Interviewer: The target is a histidine-containing phosphotransfer protein from Fagales: MGQFMQLEQLEDKDNPNFLETLFSLYFDDAPKVIATIEQILMPSEEVLVDFNKLDIKLHRLKGSSASVGANKVLKSVNKALESCKKGDVEGCKAEVEILKEDYNALKNRLQAYLQVSTLSSKCIRTHRKYSG

The starting antibody Fv, numbered sequentially along each chain, is: VH: EVQLQQSGAELVRPGALVKLSCKASGFSITDSLMHWVKQRPEQGLEWIGWIDPEEGHTIYDPRFRGKASITADTSSNTAYLQLSSLTSEDAAVYYCATAIHPFGLAFGYWGQGTTLTVSA VL: DIQMTQSPSSLFASLGGKVTITCKASQDVEEYVAWFQHKPGKGPRLLIHYSSIRAPGIPSRFSGSGSGRDYSFSISNLEPEDIATYYCLQDEDGSTFGGGTKLEIK

Predicted complex (target, then binder):
């Protein structure tokens, strides 16, 4: 909630479409990062999971999710990082499935909200729909 | 307002150890990655590594493994860079940086830099 | 280890003109490229991130583009305050700065 209000203030100063740009970047980038994470977690008999690369990608998703206040996604990312530190492939896979569901729910809510804000004042689009 | 305040200039002897600090204000370091960057005179910027202060995870550029150790103290909202076995190659300006602005992109805010001098 | 080859290393331009700086990555960096301005005695300043998105408060005369391995950064309508060294950075896998471009205006 506090970070969302700070983001709104940035939009009012120098970047009038800042929130829309921010969420558009997140919705473009997050599926790419998630797909990479899934590929890392699908080893063959001759290729083991690269936990260092997995850690890097999970931290990227963590940063972008925190920046947009995607708290449910962020919670699952943090749990996946805990499993990654332990080398727990199945734990990572389970949390990745949960974060994908939360990501899709967020995307659906915010796309509908942003379409309404195109017809309404900016303050309507910043209310409460974000917190899930 | 977001601010990164770095510790003052250091003059150290070869072979010594130094610990540089970067105190954040206007945000919690647990909400971001904290990066360290080296700049030698007449040379460009070199990324050293980052820390996730919430979990204590670190990643280093291979050139700095064994040289650099990045830590954080969340209670004082401060990140640290420790450099060991100092040589003349370590004399540089060191910056901390973070990405707390939207989308989590790195290096949105920078500290003012800390000059490290290594002399006999 | 991803290399960023930045060109040119130095550049002279006229006030009001336009300059373009390039960075070539050693592998696909998926648009995770940023551009920075650095002046002596100050910390670097983020100008462009995600290849083409201006940071808050950055004027539209700064622009970036590119994909895959090939990235460009341009400054139009050059002003005296644009005298600086400019760096690209990839952060797809770790972080790697380009070698820098020193811009002088005459």
């Amino acid at each position: 909630m506090g970070q969302f209000m700070q983001l709104e203030q940035l939009e009012d100063k120098d970047n009038p479409n800042f929130l829309e740009t921010l969420f558009s970047l997140y919705f473009d980038d997050a599926p790419k990062v998630i797909a990479t994470i899934e590929q890392i977690l699908m080893p063959s008999e001759e290729v083991l999971v690269d936990f260092n690369k997995l850690d890097i990608k999970l931290h990227r998703l963590k940063g972008s999710s925190a920046s947009v206040g995607a708290n449910k996604v962020l919670k699952s990312v943090n749990k996946a990082l805990e499993s990654c530190k332990k080398g727990d492939v199945e734990g990572c896979k389970a949390e990745v499935e949960i974060l994908k569901e939360d990501y899709n729910a967020l995307k659906n809510r915010l796309q509908a909200y942003l379409q309404v804000s195109t017809l309404s004042s900016k303050c309507i689009r910043t209310h409460r729909k974000y917190s899930g | 307002e977001v601010q990164l305040q770095q510790s003052g200039a250091e003059l150290v002897r070869p072979g010594a150890l130094v610990k540089l600090s970067c105190k954040a204000s206007g945000f919690s370091i647990t909400d971001s990655l904290m990066h360290w960057v080296k700049q030698r005179p007449e040379q460009g910027l070199e990324w050293i590594g980052w820390i996730d202060p919430e979990e204590g995870h670190t990643i280093y550029d291979p050139r700095f493994r064994g040289k650099a150790s990045i830590t954080a103290d969340t209670s004082s909202n401060t990140a640290y860079l420790q450099l060991s076995s100092l040589t003349s190659e370590d004399a540089a300006v060191y910056y901390c940086a973070t990405a707390i602005h939207p989308f989590g992109l790195a290096f949105g805010y920078w500290g003012q830099g800390t000059t490290l001098t290594v002399s006999a | 280890d991803i290399q960023m080859t930045q060109s040119p290393s130095s550049l002279f331009a006229s006030l009001g003109g336009k300059v373009t700086i390039t960075c070539k990555a050693s592998q696909d960096v998926e648009e995770y490229v940023a551009w920075f301005q650095h002046k002596p005695g100050k910390g670097p300043r983020l100008l462009i991130h995600y290849s083409s998105i201006r940071a808050p408060g950055i004027p539209s005369r700064f622009s970036g583009s590119g994909s895959g391995r090939d990235y460009s950064f341009s400054i139009s309508n050059l002003e005296p305050e644009d005298i600086a060294t400019y760096y690209c950075l990839q952060d797809e896998d770790g972080s790697t700065f380009g070698g820098g471009t020193k811009l002088e205006i005459k």

Designer: Every structure and binding outcome here is predicted, and none is measured.

Interviewer: How does light Glu31Tyr compare with the starting design in affinity?

Designer: It is predicted to match it closely, so the start remains our baseline. Light Glu31 forms a salt bridge with target Lys32, while the tyrosine finds no lasting contact. That bridge appears dispensable, perhaps because water competes well for both charges.

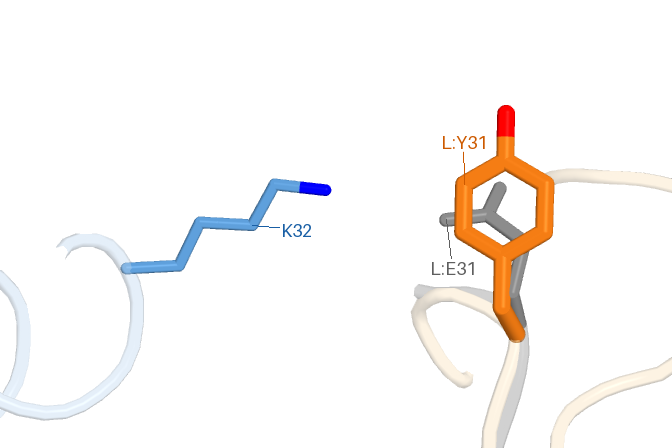
Light Glu31Tyr beside target Lys32, with the old side chain in gray, the new one in orange and the target in blue. In every panel, a dashed line is a polar contact in that particular model; the discussion ignores those that don't recur across predictions.

Interviewer: Does light Tyr32Asn reduce affinity?

Designer: Yes, predicted affinity drops sharply. In CDR-L1, light Tyr32 hydrogen-bonds to target Asp29 and rests against both Asp29 and Arg60. With asparagine, the antibody has no reliable placement on the target. Asparagine can hydrogen-bond too, but it probably lacks the reach and broad ring surface this spot needs.

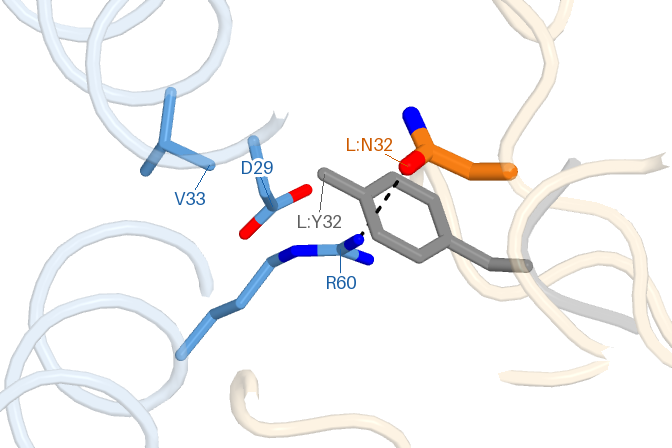
Light Tyr32Asn with target Asp29, Val33 and Arg60.

Interviewer: Is heavy Trp50Gln a favourable swap for binding?

Designer: It is predicted to be neutral, and the baseline stays. Heavy Trp50, in CDR-H2, lies against target His59. Glutamine only grazes target Asp55, but heavy Ile59 gains contact with target Asp55 and Ile56. That new packing may make up for the lost ring.

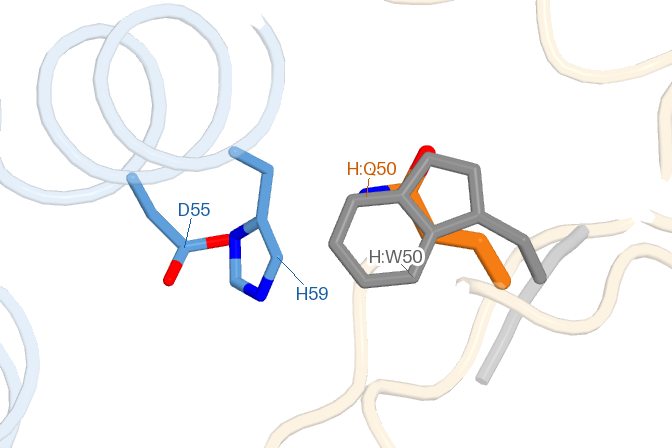
Heavy Trp50Gln with target Asp55 and His59.

Interviewer: How does light Tyr50Phe + Pro56Arg compare with the baseline?

Designer: It falls far short in the prediction. Both positions are in CDR-L2. Light Tyr50 leans on target Leu25 and hydrogen-bonds to target Asp28, while light Pro56 just brushes target Asn15 and Phe18. The variant's binding position is uncertain. Phenylalanine lacks the hydrogen-bonding hydroxyl, and arginine replaces a rigid residue with a long, charged one. Either could be responsible.

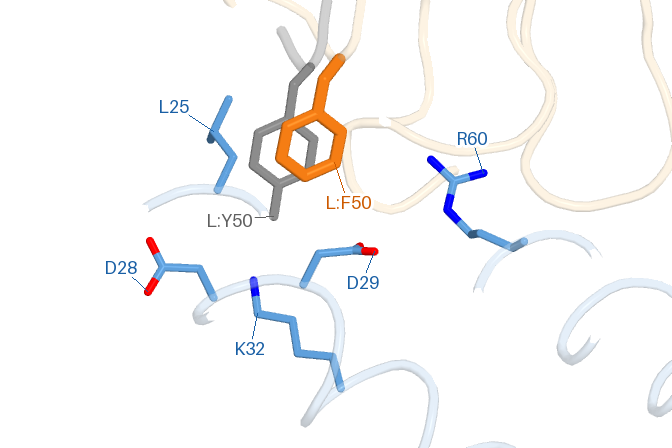
Light Tyr50Phe with target Leu25, Asp28, Asp29, Lys32 and Arg60.

Interviewer: Does heavy Phe103Gly + light Pro56Val weaken binding?

Designer: Yes, modelled binding is much weaker. Heavy Phe103, in CDR-H3, nestles against target Leu25, Tyr26, Asp29 and Ser64, with a backbone hydrogen bond to target Ser67. Light Pro56 hardly reaches the target. No dependable complex emerges after the swaps. I suspect the glycine, which removes the ring and can loosen the loop, but this trial doesn't isolate it.

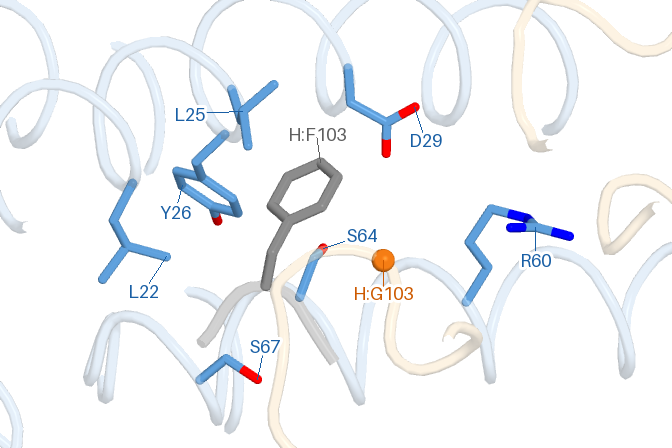
Heavy Phe103Gly, overlaid on the baseline pose, with target Leu22, Leu25, Tyr26, Asp29, Arg60, Ser64 and Ser67.

Interviewer: Is heavy Asp52Tyr + Glu55Asn favourable?

Designer: No, it is predicted to be strongly unfavourable. In CDR-H2, heavy Asp52 touches and hydrogen-bonds to target His59 and forms a salt bridge with target Lys62. Heavy Glu55 sits against target Leu81. The variant cannot be placed with confidence. Losing the charge paired with Lys62 while adding a bulky ring is a plausible cause, though the asparagine may contribute.

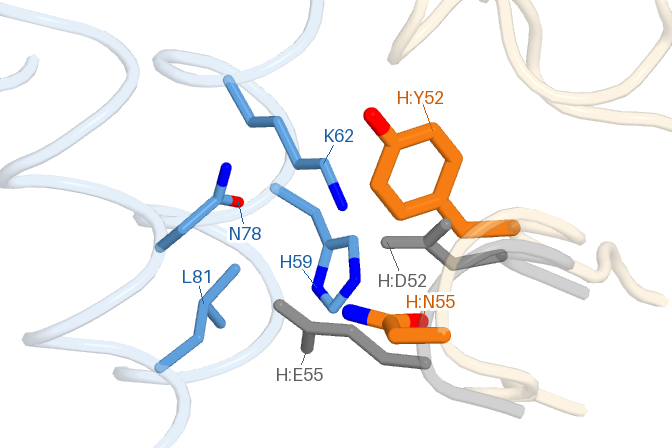
Heavy Asp52Tyr + Glu55Asn, overlaid on the baseline pose, with target His59, Lys62, Asn78 and Leu81.

Interviewer: How does light Asp91Tyr measure up to the baseline?

Designer: Its predicted affinity falls short. Light Asp91, in CDR-L3, holds target Arg60 through a salt bridge and a backbone hydrogen bond. With tyrosine, the pose is too uncertain to assign contacts. A ring can stack on arginine, but this position seems better served by a small, negatively charged side chain.

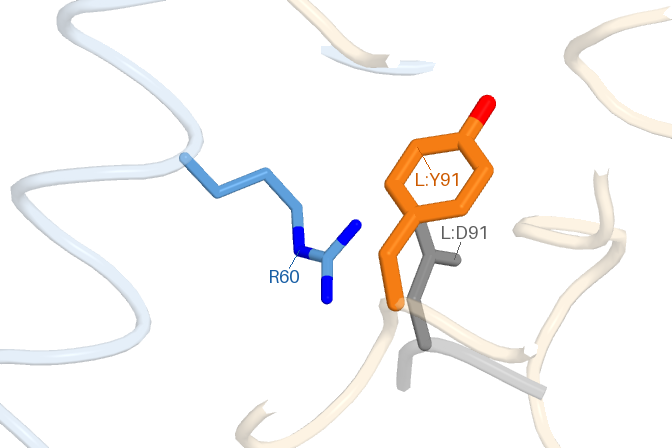
Light Asp91Tyr with target Arg60.

Interviewer: Does heavy His57Asp reduce affinity?

Designer: No, it raises predicted affinity greatly, and this variant becomes the baseline. Heavy His57, in CDR-H2, hydrogen-bonds to target Asp55 and touches target His59. The aspartate instead lies against target Lys85, and also close to the like charge of target Asp55, which would normally be a drawback.

Contacts appear elsewhere too. Heavy Phe103 reaches target Leu22, light Glu30 gains a backbone hydrogen bond to target Lys32, and light Tyr50 hydrogen-bonds to target Asp29. The local contacts alone don't explain so large a gain. It may come from the nearby lysine's positive charge together with a resettling of the wider interface.

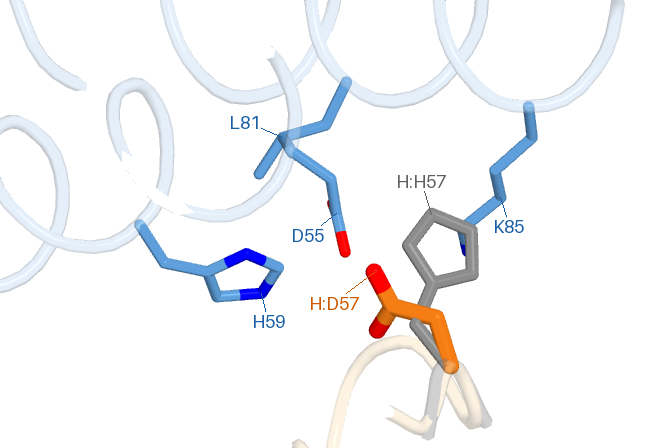
Heavy His57Asp with target Asp55, His59, Leu81 and Lys85.

Interviewer: On that baseline, is heavy Asp52Leu favourable?

Designer: No, it is computed to be highly unfavourable. Leucine is close to aspartate in size and shape, but it can supply neither the hydrogen bond to target His59 nor the salt bridge to target Lys62, and the antibody finds no convincing position. With heavy Asp52 changed alone this time, the likely lesson is that its polar, charged tip matters.

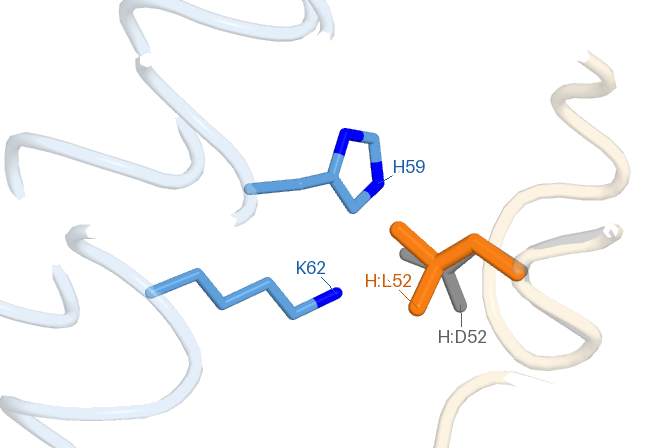
Heavy Asp52Leu, overlaid on the baseline pose, with target His59 and Lys62.

Interviewer: How does heavy Asp57Tyr + Ala99Ile compare?

Designer: It is predicted to fall well below the baseline. Tyrosine replaces the small acid beside target Lys85, while isoleucine enlarges heavy Ala99, a CDR-H3 residue with no consistent target contact. The resulting complex is poorly defined. The ring may fit badly, or the isoleucine may disturb the loop from within, and the trial can't separate the two.

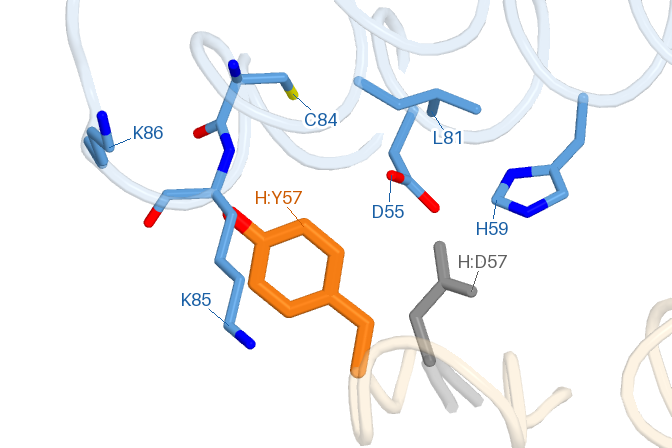
Heavy Asp57Tyr with target Asp55, His59, Leu81, Cys84, Lys85 and Lys86.

Interviewer: Does heavy Trp50Leu lower affinity?

Designer: Yes, expected affinity is far lower. Heavy Trp50 still rests on target His59 in this baseline, and leucine leaves no trustworthy pose. Yet glutamine is tolerated in the starting design, so I can't say a ring is always required. Perhaps branched, nonpolar leucine fits where it sits less well than glutamine does, or the tryptophan matters more once heavy His57 no longer shares the contact with target His59.

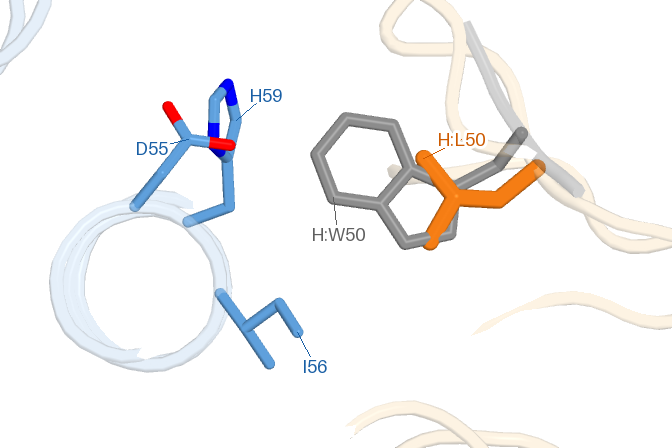
Heavy Trp50Leu with target Asp55, Ile56 and His59.

Interviewer: Is light Ile53Trp a favourable swap?

Designer: The prediction is neutral, neither helpful nor harmful, so it isn't carried forward. Light Ile53, in CDR-L2, touches target Leu25. Tryptophan keeps that contact and extends to target Thr21, while heavy Ile59 picks up target Asp55. There seems to be room for a larger side chain, but the extra contact brings no clear benefit.

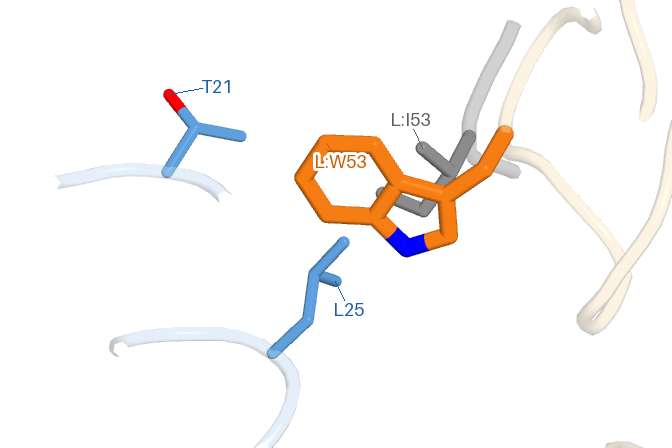
Light Ile53Trp with target Thr21 and Leu25.

Interviewer: Where does heavy Phe103Gln + light Tyr50Ser stand against the baseline?

Designer: Far below it in predicted affinity. In the baseline, heavy Phe103 contacts target Leu22, Leu25, Tyr26, Asp29 and Ser64, and glutamine retains only Leu25. Light Tyr50 lies against target Leu25 and Asp29 and hydrogen-bonds to target Asp29 and Lys32, whereas serine makes no persistent contact. Stripping both rings from this helical patch probably explains the loss, though their separate shares are unknown.

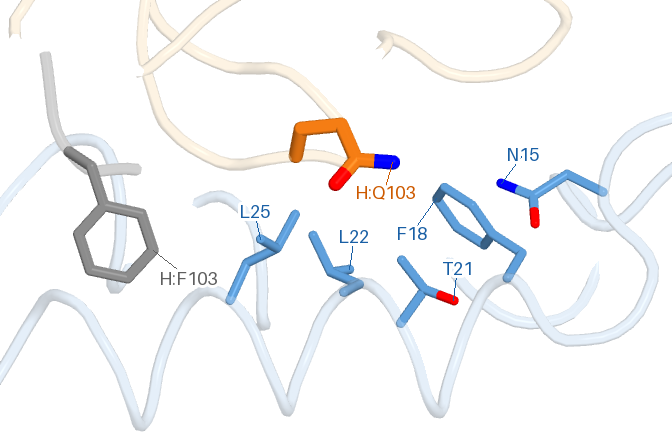
Heavy Phe103Gln, with the baseline antibody overlaid on the variant's pose, beside target Asn15, Phe18, Thr21, Leu22 and Leu25.

Interviewer: Does light Glu92Asp + Asp93Tyr reduce affinity?

Designer: No, it raises predicted affinity, and both CDR-L3 swaps join the baseline. Light Asp92 keeps the glutamate's salt bridge to target Lys57, though not its backbone hydrogen bond. Light Asp93 only skims target Lys53 and Ile56, while the tyrosine packs against both and against Lys57. Elsewhere, light Tyr50 loses its hydrogen bond to target Asp29. A ring suits isoleucine and the hydrocarbon stems of lysines, which may explain the gain, but neither swap is tested alone.

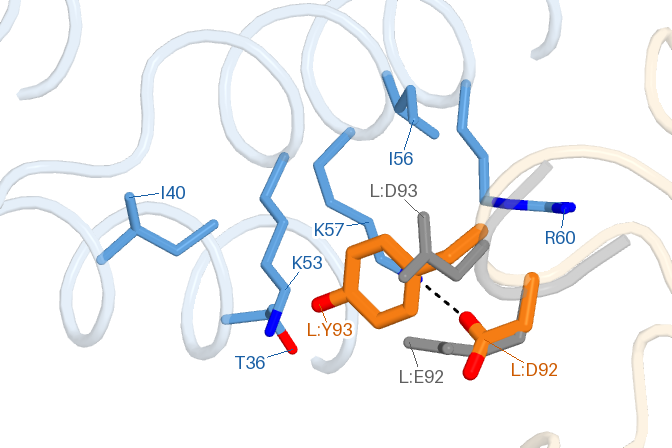
Light Glu92Asp + Asp93Tyr with target Thr36, Ile40, Lys53, Ile56, Lys57 and Arg60.

Interviewer: Which design comes out best overall?

Designer: The one with heavy His57Asp and light Glu92Asp + Asp93Tyr. It is predicted to bind far better than the start, with a confidently modelled interface. Its sequence is: VH: EVQLQQSGAELVRPGALVKLSCKASGFSITDSLMHWVKQRPEQGLEWIGWIDPEEGDTIYDPRFRGKASITADTSSNTAYLQLSSLTSEDAAVYYCATAIHPFGLAFGYWGQGTTLTVSA VL: DIQMTQSPSSLFASLGGKVTITCKASQDVEEYVAWFQHKPGKGPRLLIHYSSIRAPGIPSRFSGSGSGRDYSFSISNLEPEDIATYYCLQDDYGSTFGGGTKLEIK

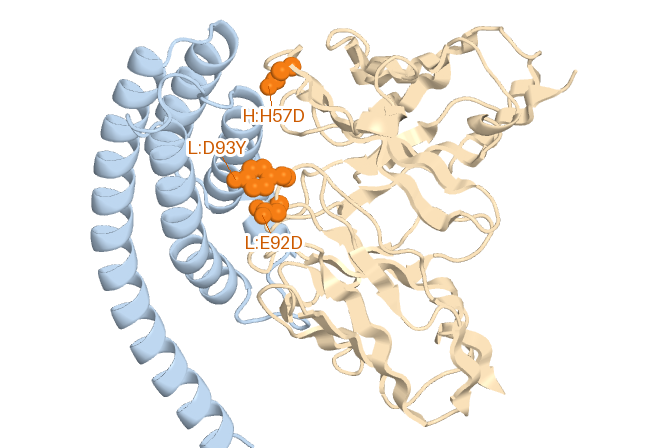
The final complex, with the target in pale blue, the antibody in pale orange and the side chains that differ from the start as orange spheres.

Interviewer: What does this target want from a binder?

Designer: The predictions favour short acids facing the positive charges on its helices. Heavy Asp52 pairs with target Lys62 and also engages His59, and light Asp91 pairs with target Arg60. Heavy Asp57 is preferred to histidine near target Lys85, and either acid at light 92 reaches target Lys57.

They also favour aromatic rings, most clearly light Tyr32 against target Asp29 and Arg60. Heavy Trp50 on target Ile56 and His59 is worth keeping alongside heavy Asp57. Paired swaps give less direct support for heavy Phe103 on target Leu22 and Leu25, light Tyr50 on target Leu25 and its charged neighbours, and light Tyr93 across target Lys53, Ile56 and Lys57.

The predictions argue against shrinking those rings, or trading the acids at heavy 52 and light 91 for bulky or greasy residues. Light 31 and light 53 tolerate the larger rings tried there, but with no expected gain in affinity.